Target, a cupin domain protein: MKLFRFDKEVGTHVSRYESDFWLSRILRTENANLQISCMHLDVDGVIGLHPATVDQLLLIMEGEGMVTGSEQKETKVSKGEGVFWEAGEWHETKSEKGMTAITIEGKGIDPGTFMKERN

Starting binder, a nanobody (numbered sequentially, not by an antibody scheme): ELQLVESGGGLVQAGGSLTVSCAASGRTISSFIMAWSRQAPGKERELVAGISTKGGTRYADTVKGRFTISRDNAKNTLYLQMNSLKPEDTAMYYCAAYEETGISSFDYKEYWGQGTQVTVSG

The predicted pose of the binder on its target:
Amino acid sequence: MKLFRFDKEVGTHVSRYESDFWLSRILRTENANLQISCMHLDVDGVIGLHPATVDQLLLIMEGEGMVTGSEQKETKVSKGEGVFWEAGEWHETKSEKGMTAITIEGKGIDPGTFMKERN
Amino acid sequence: ELQLVESGGGLVQAGGSLTVSCAASGRTISSFIMAWSRQAPGKERELVAGISTKGGTRYADTVKGRFTISRDNAKNTLYLQMNSLKPEDTAMYYCAAYEETGISSFDYKEYWGQGTQVTVSG
Repeated sequence: MKLFRFDKEVGTHVSRYESDFWLSRILRTENANLQISCMHLDVDGVIGLHPATVDQLLLIMEGEGMVTGSEQKETKVSKGEGVFWEAGEWHETKSEKGMTAITIEGKGIDPGTFMKERN
Repeated sequence: ELQLVESGGGLVQAGGSLTVSCAASGRTISSFIMAWSRQAPGKERELVAGISTKGGTRYADTVKGRFTISRDNAKNTLYLQMNSLKPEDTAMYYCAAYEETGISSFDYKEYWGQGTQVTVSG
């Protein structure tokens, strides 16, 4: 399991075309088959323990939760952070207060190309 | 199609050891995520141990440090070595395999064996 950031602080300011915003790049892929979903966890919501059959990136959009991977160590994650599980990795996600997350699933996705790793 | 047949269950005394096996046929297990699950009477089935195609393992907290999952791709067989057995380990033990049928981890196909009974006395 790897943790990443995509919040504004790790972003790059963009002024091209007279723009004014901050860009945090998440993922680039060529010819990949992807599934992208939005997950809504209410209070005490759980994404039950199961194996990742493909690589999976979970992006926390609102709220916070606790995640586990192969090390079986609960780790807190919150808004502006991403969680990456490799194919075959057993994982679980819990949220006491609820959260909203976007998942990106696919073979050979590599968020480490763009996203800053969280310690 | 993939078929899974468990064997090696039996009666064992508390503190003893046992190895259960899952023989696969029809397809090779090297491309499957594999697991052992167990079901005690009146309880829901629970994950005991899982192993990825790359050899990464996951254990239930109740068996961690006592049980070891492994696979032998040459014999097309999954193993569970159970040490320091307790009466609470008494259950039907099931072999499982997980096959991707789509892009998402929620679109996989499951294959299950018929189970092998493990009974721990004392």

Every structure and outcome here is computed rather than measured, with each effect judged by comparing predicted interfaces.

## Design 1

If binder Ile33 were changed to Leu in CDR1 and Tyr59 to Trp in CDR2, would predicted binding suffer?

Prediction: Yes, it would suffer. Neither this design nor the starting one can be placed reliably on the target, so contacts cannot explain the difference. The starting design remains the current lead.

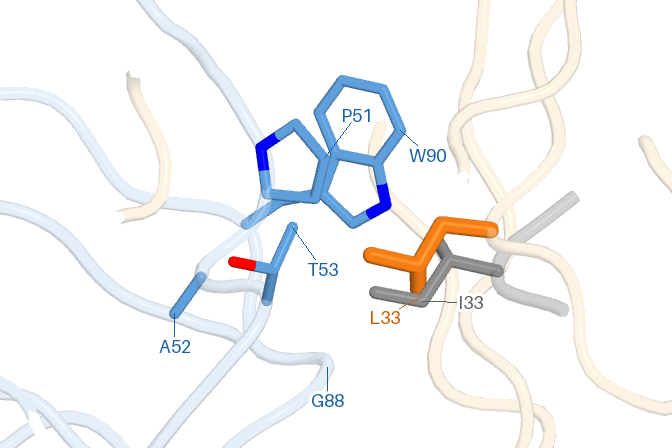
Ile33 to Leu near target Pro51, Thr53 and Trp90, with the old side chain gray, the new one orange and target residues blue. Each close-up shows one of several predicted models, with close polar atoms joined by dashes; only those that persist from model to model count as bonds in the text.

## Design 2

Does Ser104 to Ala, in CDR3, make this a better or a worse binder in the model?

Prediction: A better binder. The nanobody now takes up a defined position, with Ala104 against target Gln35 and Glu105. A small nonpolar side chain may fit there more easily than a hydroxyl, though there are no reliable earlier contacts to compare. Ala104 is carried forward in the current lead.

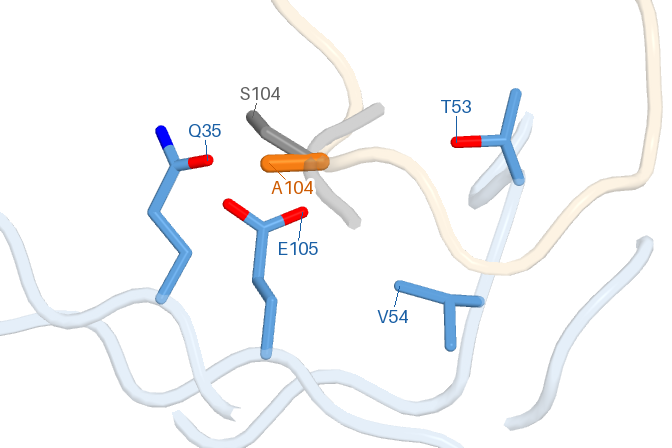
Ser104 to Ala, with target Gln35, Thr53, Val54 and Glu105.

## Design 3

Is the nanobody predicted to bind better with Glu100 to Leu in CDR3?

Prediction: No, far worse. Glu100 only grazes target Thr53, Ala87 and Gly88, yet with Leu the binder has no dependable placement. Such light contacts do not explain so large a loss.

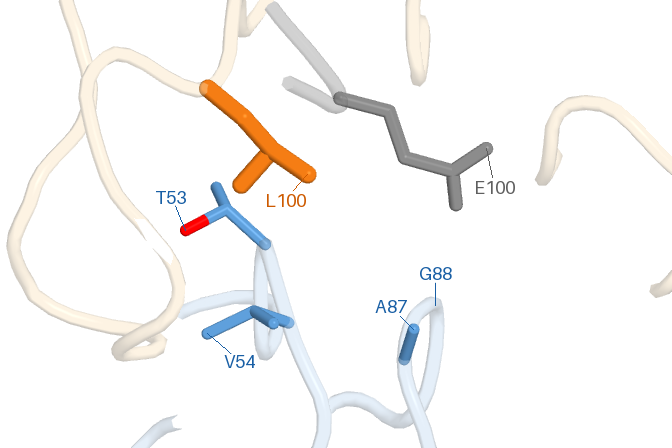
Glu100 to Leu, overlaid on the earlier design's pose, with target Thr53, Val54, Ala87 and Gly88.

## Design 4

Is modelled binding impaired by Ser105 to Arg and Tyr108 to Thr, both in CDR3?

Prediction: No, it is preserved. Ser105 hydrogen-bonds to target Gln56 and Glu105, whereas Arg reaches target Met39 and forms a salt bridge with Glu105. Thr108 touches target Thr53, as Tyr did. The substitutions may each be neutral or may offset one another, and neither is kept.

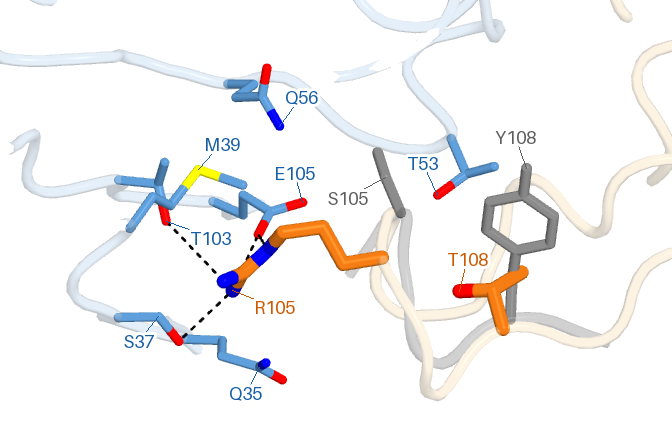
Ser105 to Arg and Tyr108 to Thr, with target Met39, Thr53, Gln56 and Glu105.

## Design 5

Does computed binding rise after Ile33 to Gln, Tyr59 to Thr and Gly102 to Ser, one in each CDR?

Prediction: No, it falls sharply. In the current lead, Ile33 rests against target Pro51, Thr53, Gly88 and Trp90, the Tyr59 backbone hydrogen-bonds to target Gln72, and Gly102 skims target Thr53 and Val54. The variant cannot be placed reliably. Polar Gln may suit the Pro and Trp rings poorly, but its effect is not isolated.

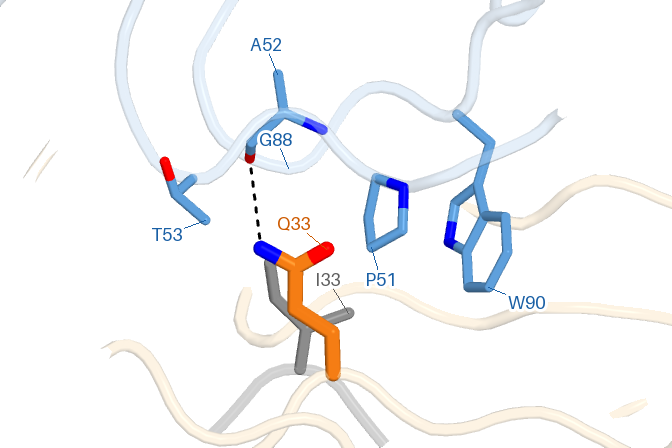
Ile33 to Gln, with target Pro51, Thr53, Gly88 and Trp90.

## Design 6

Are Ser105 to Leu and Tyr108 to Thr, in CDR3, expected to enhance or reduce affinity?

Prediction: They are expected to reduce it. The binder's position becomes uncertain, and the Leu side chain cannot replace the hydrogen bonds from Ser105 to target Gln56 and Glu105. Design 4 differs only in having Arg105 and holds steady, which suggests that this site prefers a polar or positive partner.

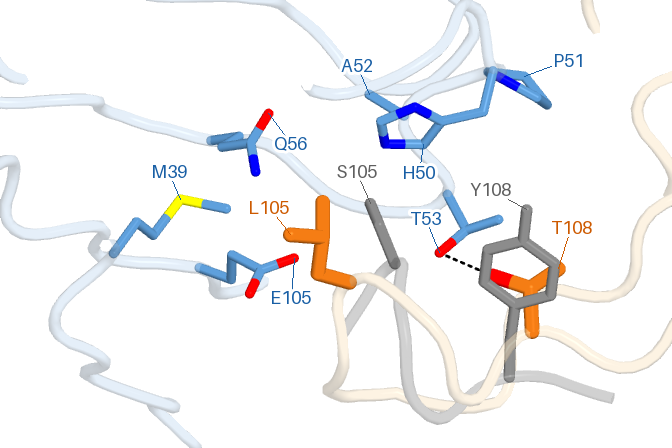
Ser105 to Leu and Tyr108 to Thr, with target Met39, Thr53, Gln56 and Glu105.

## Design 7

If Arg58 were changed to Phe in CDR2 and Ile103 to Asp in CDR3, would predicted binding suffer?

Prediction: No, it would hold steady. Phe58 lies against target Leu49, Gln72 and Trp90 as Arg did, without Arg's hydrogen bonds to the backbone of target Gly69 and Trp90. Aromatic packing may compensate. Asp103 keeps the backbone hydrogen bond to target Thr53, while binder Phe106 loses contact with target Met39. The current lead is unchanged.

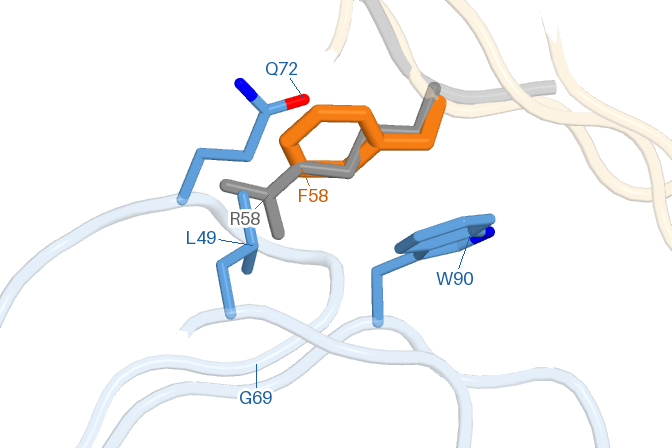
Arg58 to Phe, with target Leu49, Gly69, Gln72 and Trp90.

## Design 8

Do Gly50 to Asp in CDR2 and Tyr108 to Arg in CDR3 give a better or a worse predicted binder?

Prediction: A far worse binder. Gly50 sits just within reach of target Trp90, and Tyr108 leans on target Thr53, but the variant finds no settled position. A charged side chain may be hard to fit beside Trp90, although either substitution could be responsible.

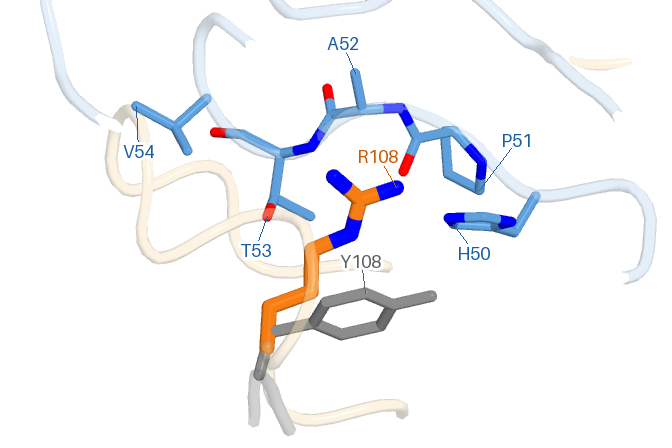
Tyr108 to Arg, overlaid on the earlier design's pose, with target His50, Pro51 and Thr53.

## Design 9

Is the nanobody predicted to bind better with Gly56 to Leu in CDR2 and Ile103 to Leu in CDR3?

Prediction: Yes, better. Gly56 makes no consistent contact, whereas Leu56 reaches target Ser70, Glu86 and Glu89, plausibly covering their carbon atoms. Leu103 retains the backbone hydrogen bond to target Thr53, and binder Ala104 loses contact with target Glu105. The added surface at position 56 is a likely contributor, but it is not tested alone. Both leucines enter the current lead.

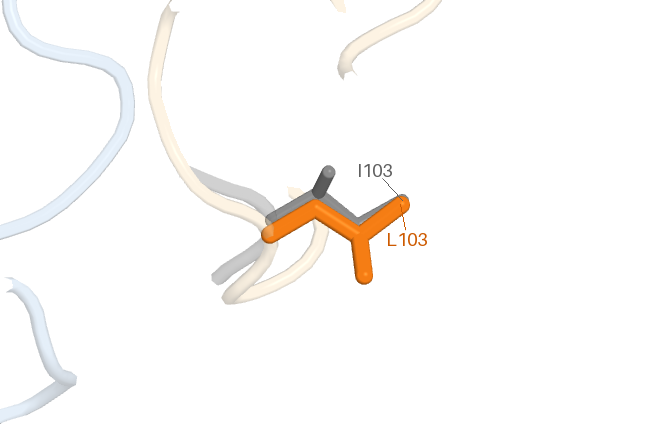
Ile103 to Leu, with no target residue near enough to be drawn.

## Design 10

Is modelled binding impaired by Tyr98 to Glu and Phe106 to Tyr, both in CDR3?

Prediction: Yes, severely. Tyr98 lies against target Pro51 and Trp90, and Phe106 against target His50. With the substitutions, no reliable complex emerges. Trading an aromatic ring for a charge beside nonpolar rings seems costly, though the new hydroxyl at 106 may also matter.

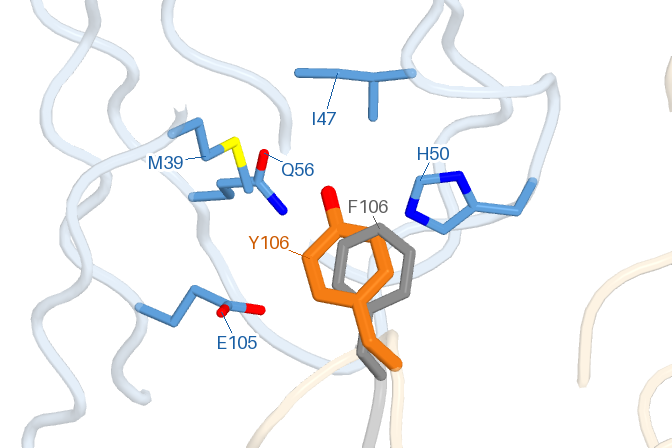
Phe106 to Tyr, with target Met39, Ile47 and His50.

## Design 11

Does computed binding rise after binder Thr53 to Gln in CDR2, with Glu100 to Pro and Ser105 to Arg in CDR3?

Prediction: Yes, it rises. Ser105 hydrogen-bonds to target Thr53 and Glu105. Arg105 keeps the backbone bond to Glu105, extends along target Met39, Ile47 and His50, and hydrogen-bonds to His50, Gln56 and His91. Its long stem and polar tip appear to suit this mixed surface. Pro100 touches target Thr53 as Glu did, and binder Gln53 brushes target Ala87 and Gly88, where Thr had no lasting contact.

Elsewhere, binder Thr57, Lys64 and Leu103 gain contacts, while Ile33, Asp61 and Ala104 lose some. No single substitution can take the credit, especially as Arg105 brings no net gain in Design 4. All three join the current lead.

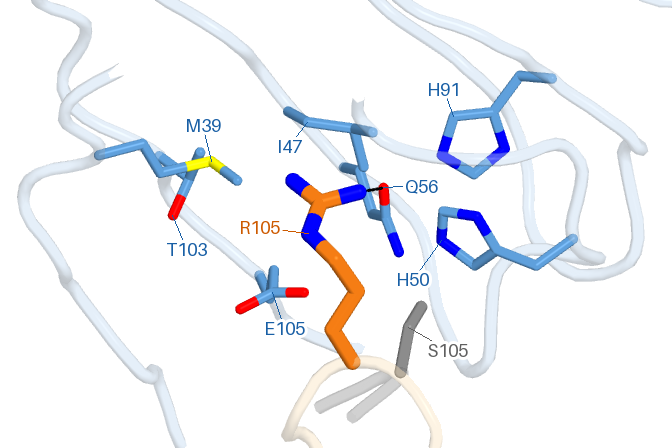
Ser105 to Arg, with target Met39, Ile47, His50, Gln56, His91 and Glu105.

## Design 12

Are Arg58 to His in CDR2 and Tyr108 to Val in CDR3 expected to enhance or reduce affinity?

Prediction: They are expected to reduce it. His58 still meets target Leu49, Gln72 and Trp90 but lacks Arg's hydrogen bonds to target Thr68, Gly69 and Trp90. Val108 keeps target Thr53 and loses Pro51. Since Design 7 tolerates Phe58 without hydrogen bonds, the smaller side chains may matter more than the lost bonds.

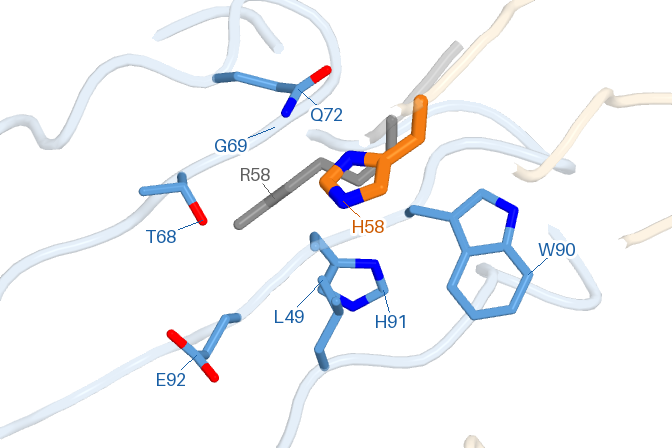
Arg58 to His, with target Leu49, Thr68, Gly69, Gln72 and Trp90.

## Design 13

If Ala35 were changed to Glu in CDR1 and Tyr108 to Gln in CDR3, would predicted binding suffer?

Prediction: Yes, greatly. Ala35 sits against target Trp90, and Tyr108 against target Pro51 and Thr53. The variant has no trustworthy placement. As in Designs 8 and 10, an acidic group beside Trp90 is a plausible cause, but again a second substitution accompanies it.

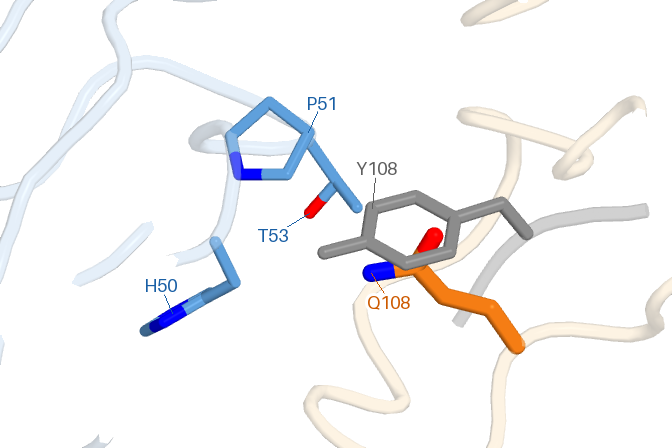
Tyr108 to Gln, with target His50, Pro51 and Thr53.

## Design 14

Does Tyr108 to Arg alone, in CDR3, make a better or a worse binder in the model?

Prediction: A worse binder. Arg108 gains a hydrogen bond to target Thr53 and a salt bridge with target Glu105, but gives up Tyr's packing against Pro51 and Thr53 and its bond to the Pro51 backbone. Binder Leu56 also loses its contacts. The new polar interactions apparently do not repay these losses.

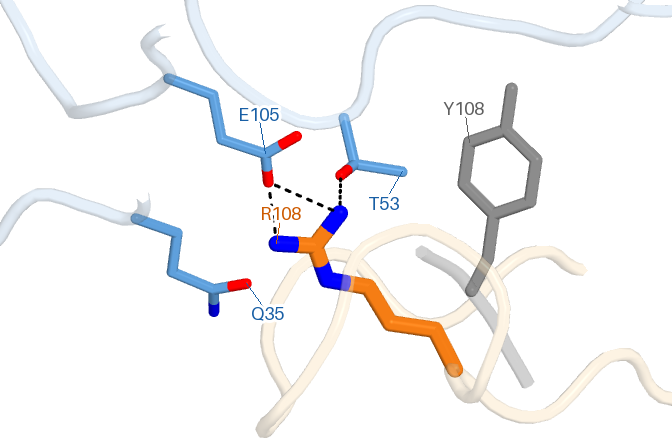
Tyr108 to Arg, with the old binder overlaid on the new pose, near target Gln35, Thr53 and Glu105.

## Design 15

Is the nanobody predicted to bind better with its Tyr108 changed to Phe?

Prediction: No, about the same. Phe108 loses the hydrogen bond to the backbone of target Pro51 but still covers Pro51 and Thr53. Together with Design 14, this suggests that the ring matters more than its hydroxyl. The current lead keeps Tyr.

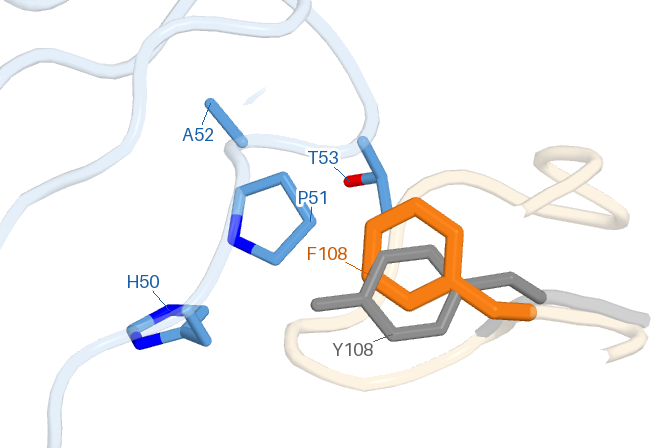
Tyr108 to Phe, with target His50, Pro51, Ala52 and Thr53.

## Design 16

Is modelled binding impaired by Pro100 to Asn, Leu103 to Ile and Arg105 to Ser, all in CDR3?

Prediction: Yes, it is impaired. Asn100 adds a hydrogen bond to target Thr53, while Ile103 loses Leu's backbone bond to that residue and its contact with target Val54. Ser105 bonds to target Thr53, Val54 and Glu105 but no longer reaches Met39, Ile47, His50, Gln56 or His91. Shorter reach at 105, or a looser loop without Pro, could account for the decline.

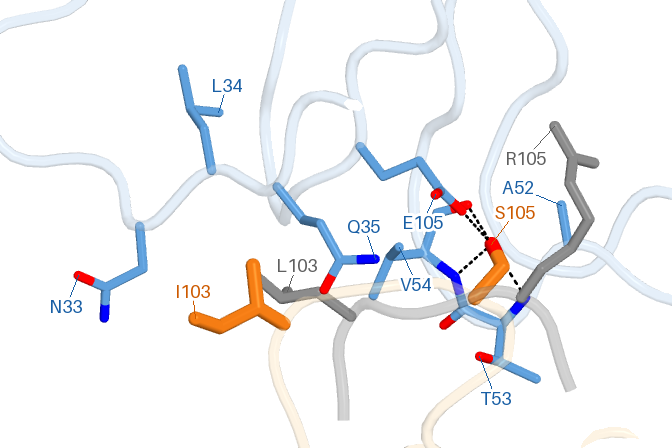
Arg105 to Ser and Leu103 to Ile, with target Asn33, Gln35, Thr53, Val54 and Glu105.

## Design 17

Does computed binding rise after Ser52 to Tyr and Gln53 to Phe in CDR2, with Tyr98 to Gln in CDR3?

Prediction: No, it falls steeply. In the current lead, Ser52 fits against target Gly88, Gln53 lightly touches target Ala87 and Gly88, and Tyr98 meets target Trp90. The variant's position is unresolved. Bulky rings may crowd the target loop, removing the ring at 98 may cost packing, or both.

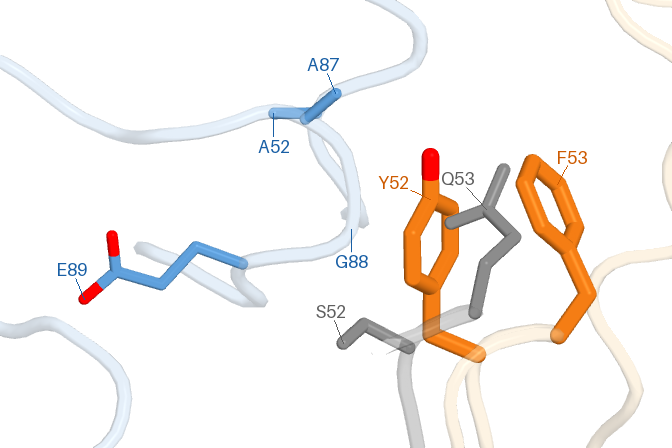
Ser52 to Tyr and Gln53 to Phe, with target Ala52, Ala87, Gly88 and Glu89.

## Design 18

Are Ala104 to Ile and Arg105 to Leu, in CDR3, expected to enhance or reduce affinity?

Prediction: They are expected to reduce it. Ile104 only grazes target Gln35 and Thr53 and lacks Ala's backbone hydrogen bond to Thr53. Leu105 still touches target Met39 and His50 but makes none of Arg's hydrogen bonds. As in Design 6, nonpolar contact alone seems insufficient at 105, though bulk at 104 may contribute.

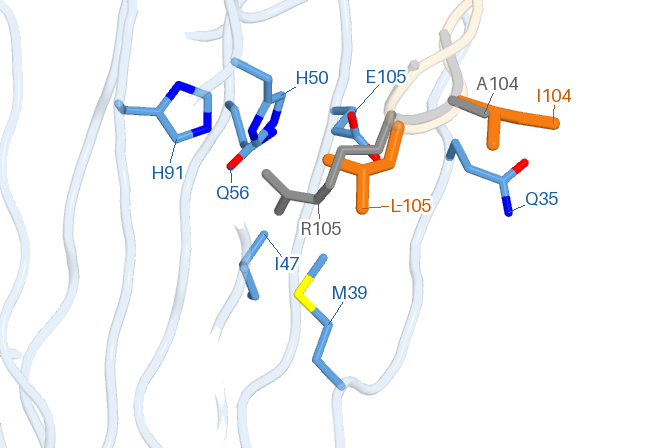
Arg105 to Leu and Ala104 to Ile, with target Gln35, Met39, His50, Gln56 and Glu105.

## The final design

The best overall is Design 11: ELQLVESGGGLVQAGGSLTVSCAASGRTISSFIMAWSRQAPGKERELVAGISQKGLTRYADTVKGRFTISRDNAKNTLYLQMNSLKPEDTAMYYCAAYEPTGLARFDYKEYWGQGTQVTVSG

It carries Thr53 to Gln, Gly56 to Leu, Glu100 to Pro, Ile103 to Leu, Ser104 to Ala and Ser105 to Arg. It is predicted to bind far better than the starting design, with moderate confidence in the modelled interface.

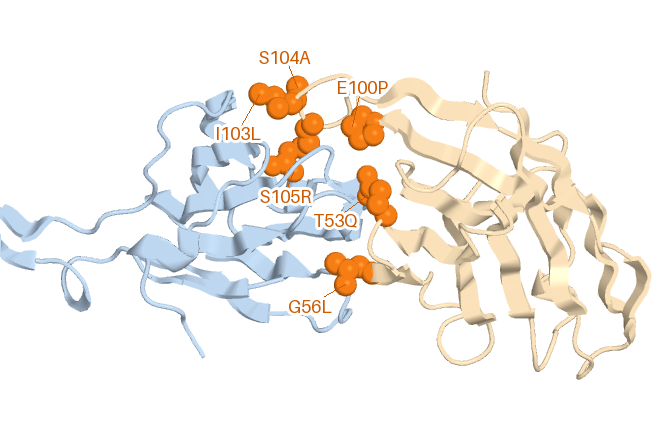
The whole final complex, with the target pale blue, the binder pale orange and side chains that differ from the start as orange spheres.

## What this target wants from a binder

The predictions favor nonpolar cover for target Leu49, Pro51 and Trp90, supplied by binder Ile33, Ala35, Tyr98 and framework Leu47. Beside them, binder position 58 appears to suit a large side chain such as Arg or Phe. Leu56 extends the interface, and the backbones of binder Thr57 and Tyr59 bond to target Ser70 and Gln72.

In CDR3, they favor small Ala at 104 and an aromatic ring, Tyr or Phe, at 108; both preferences rest on single substitutions. Pro100, Leu103 and Arg105 are supported only in combination. The backbones at 103 and 104 hold target Thr53, Phe106 meets target His50, and Arg105 offers both reach and hydrogen bonds around target His50, Gln56 and His91.

The predictions disfavor Leu at binder positions 100 and 105, and Arg at 108. With less certainty, because other substitutions came along, they also argue against acidic residues facing target Trp90 (binder positions 35, 50 and 98), polar Gln at 33, and bulky side chains at 52, 53 or 104.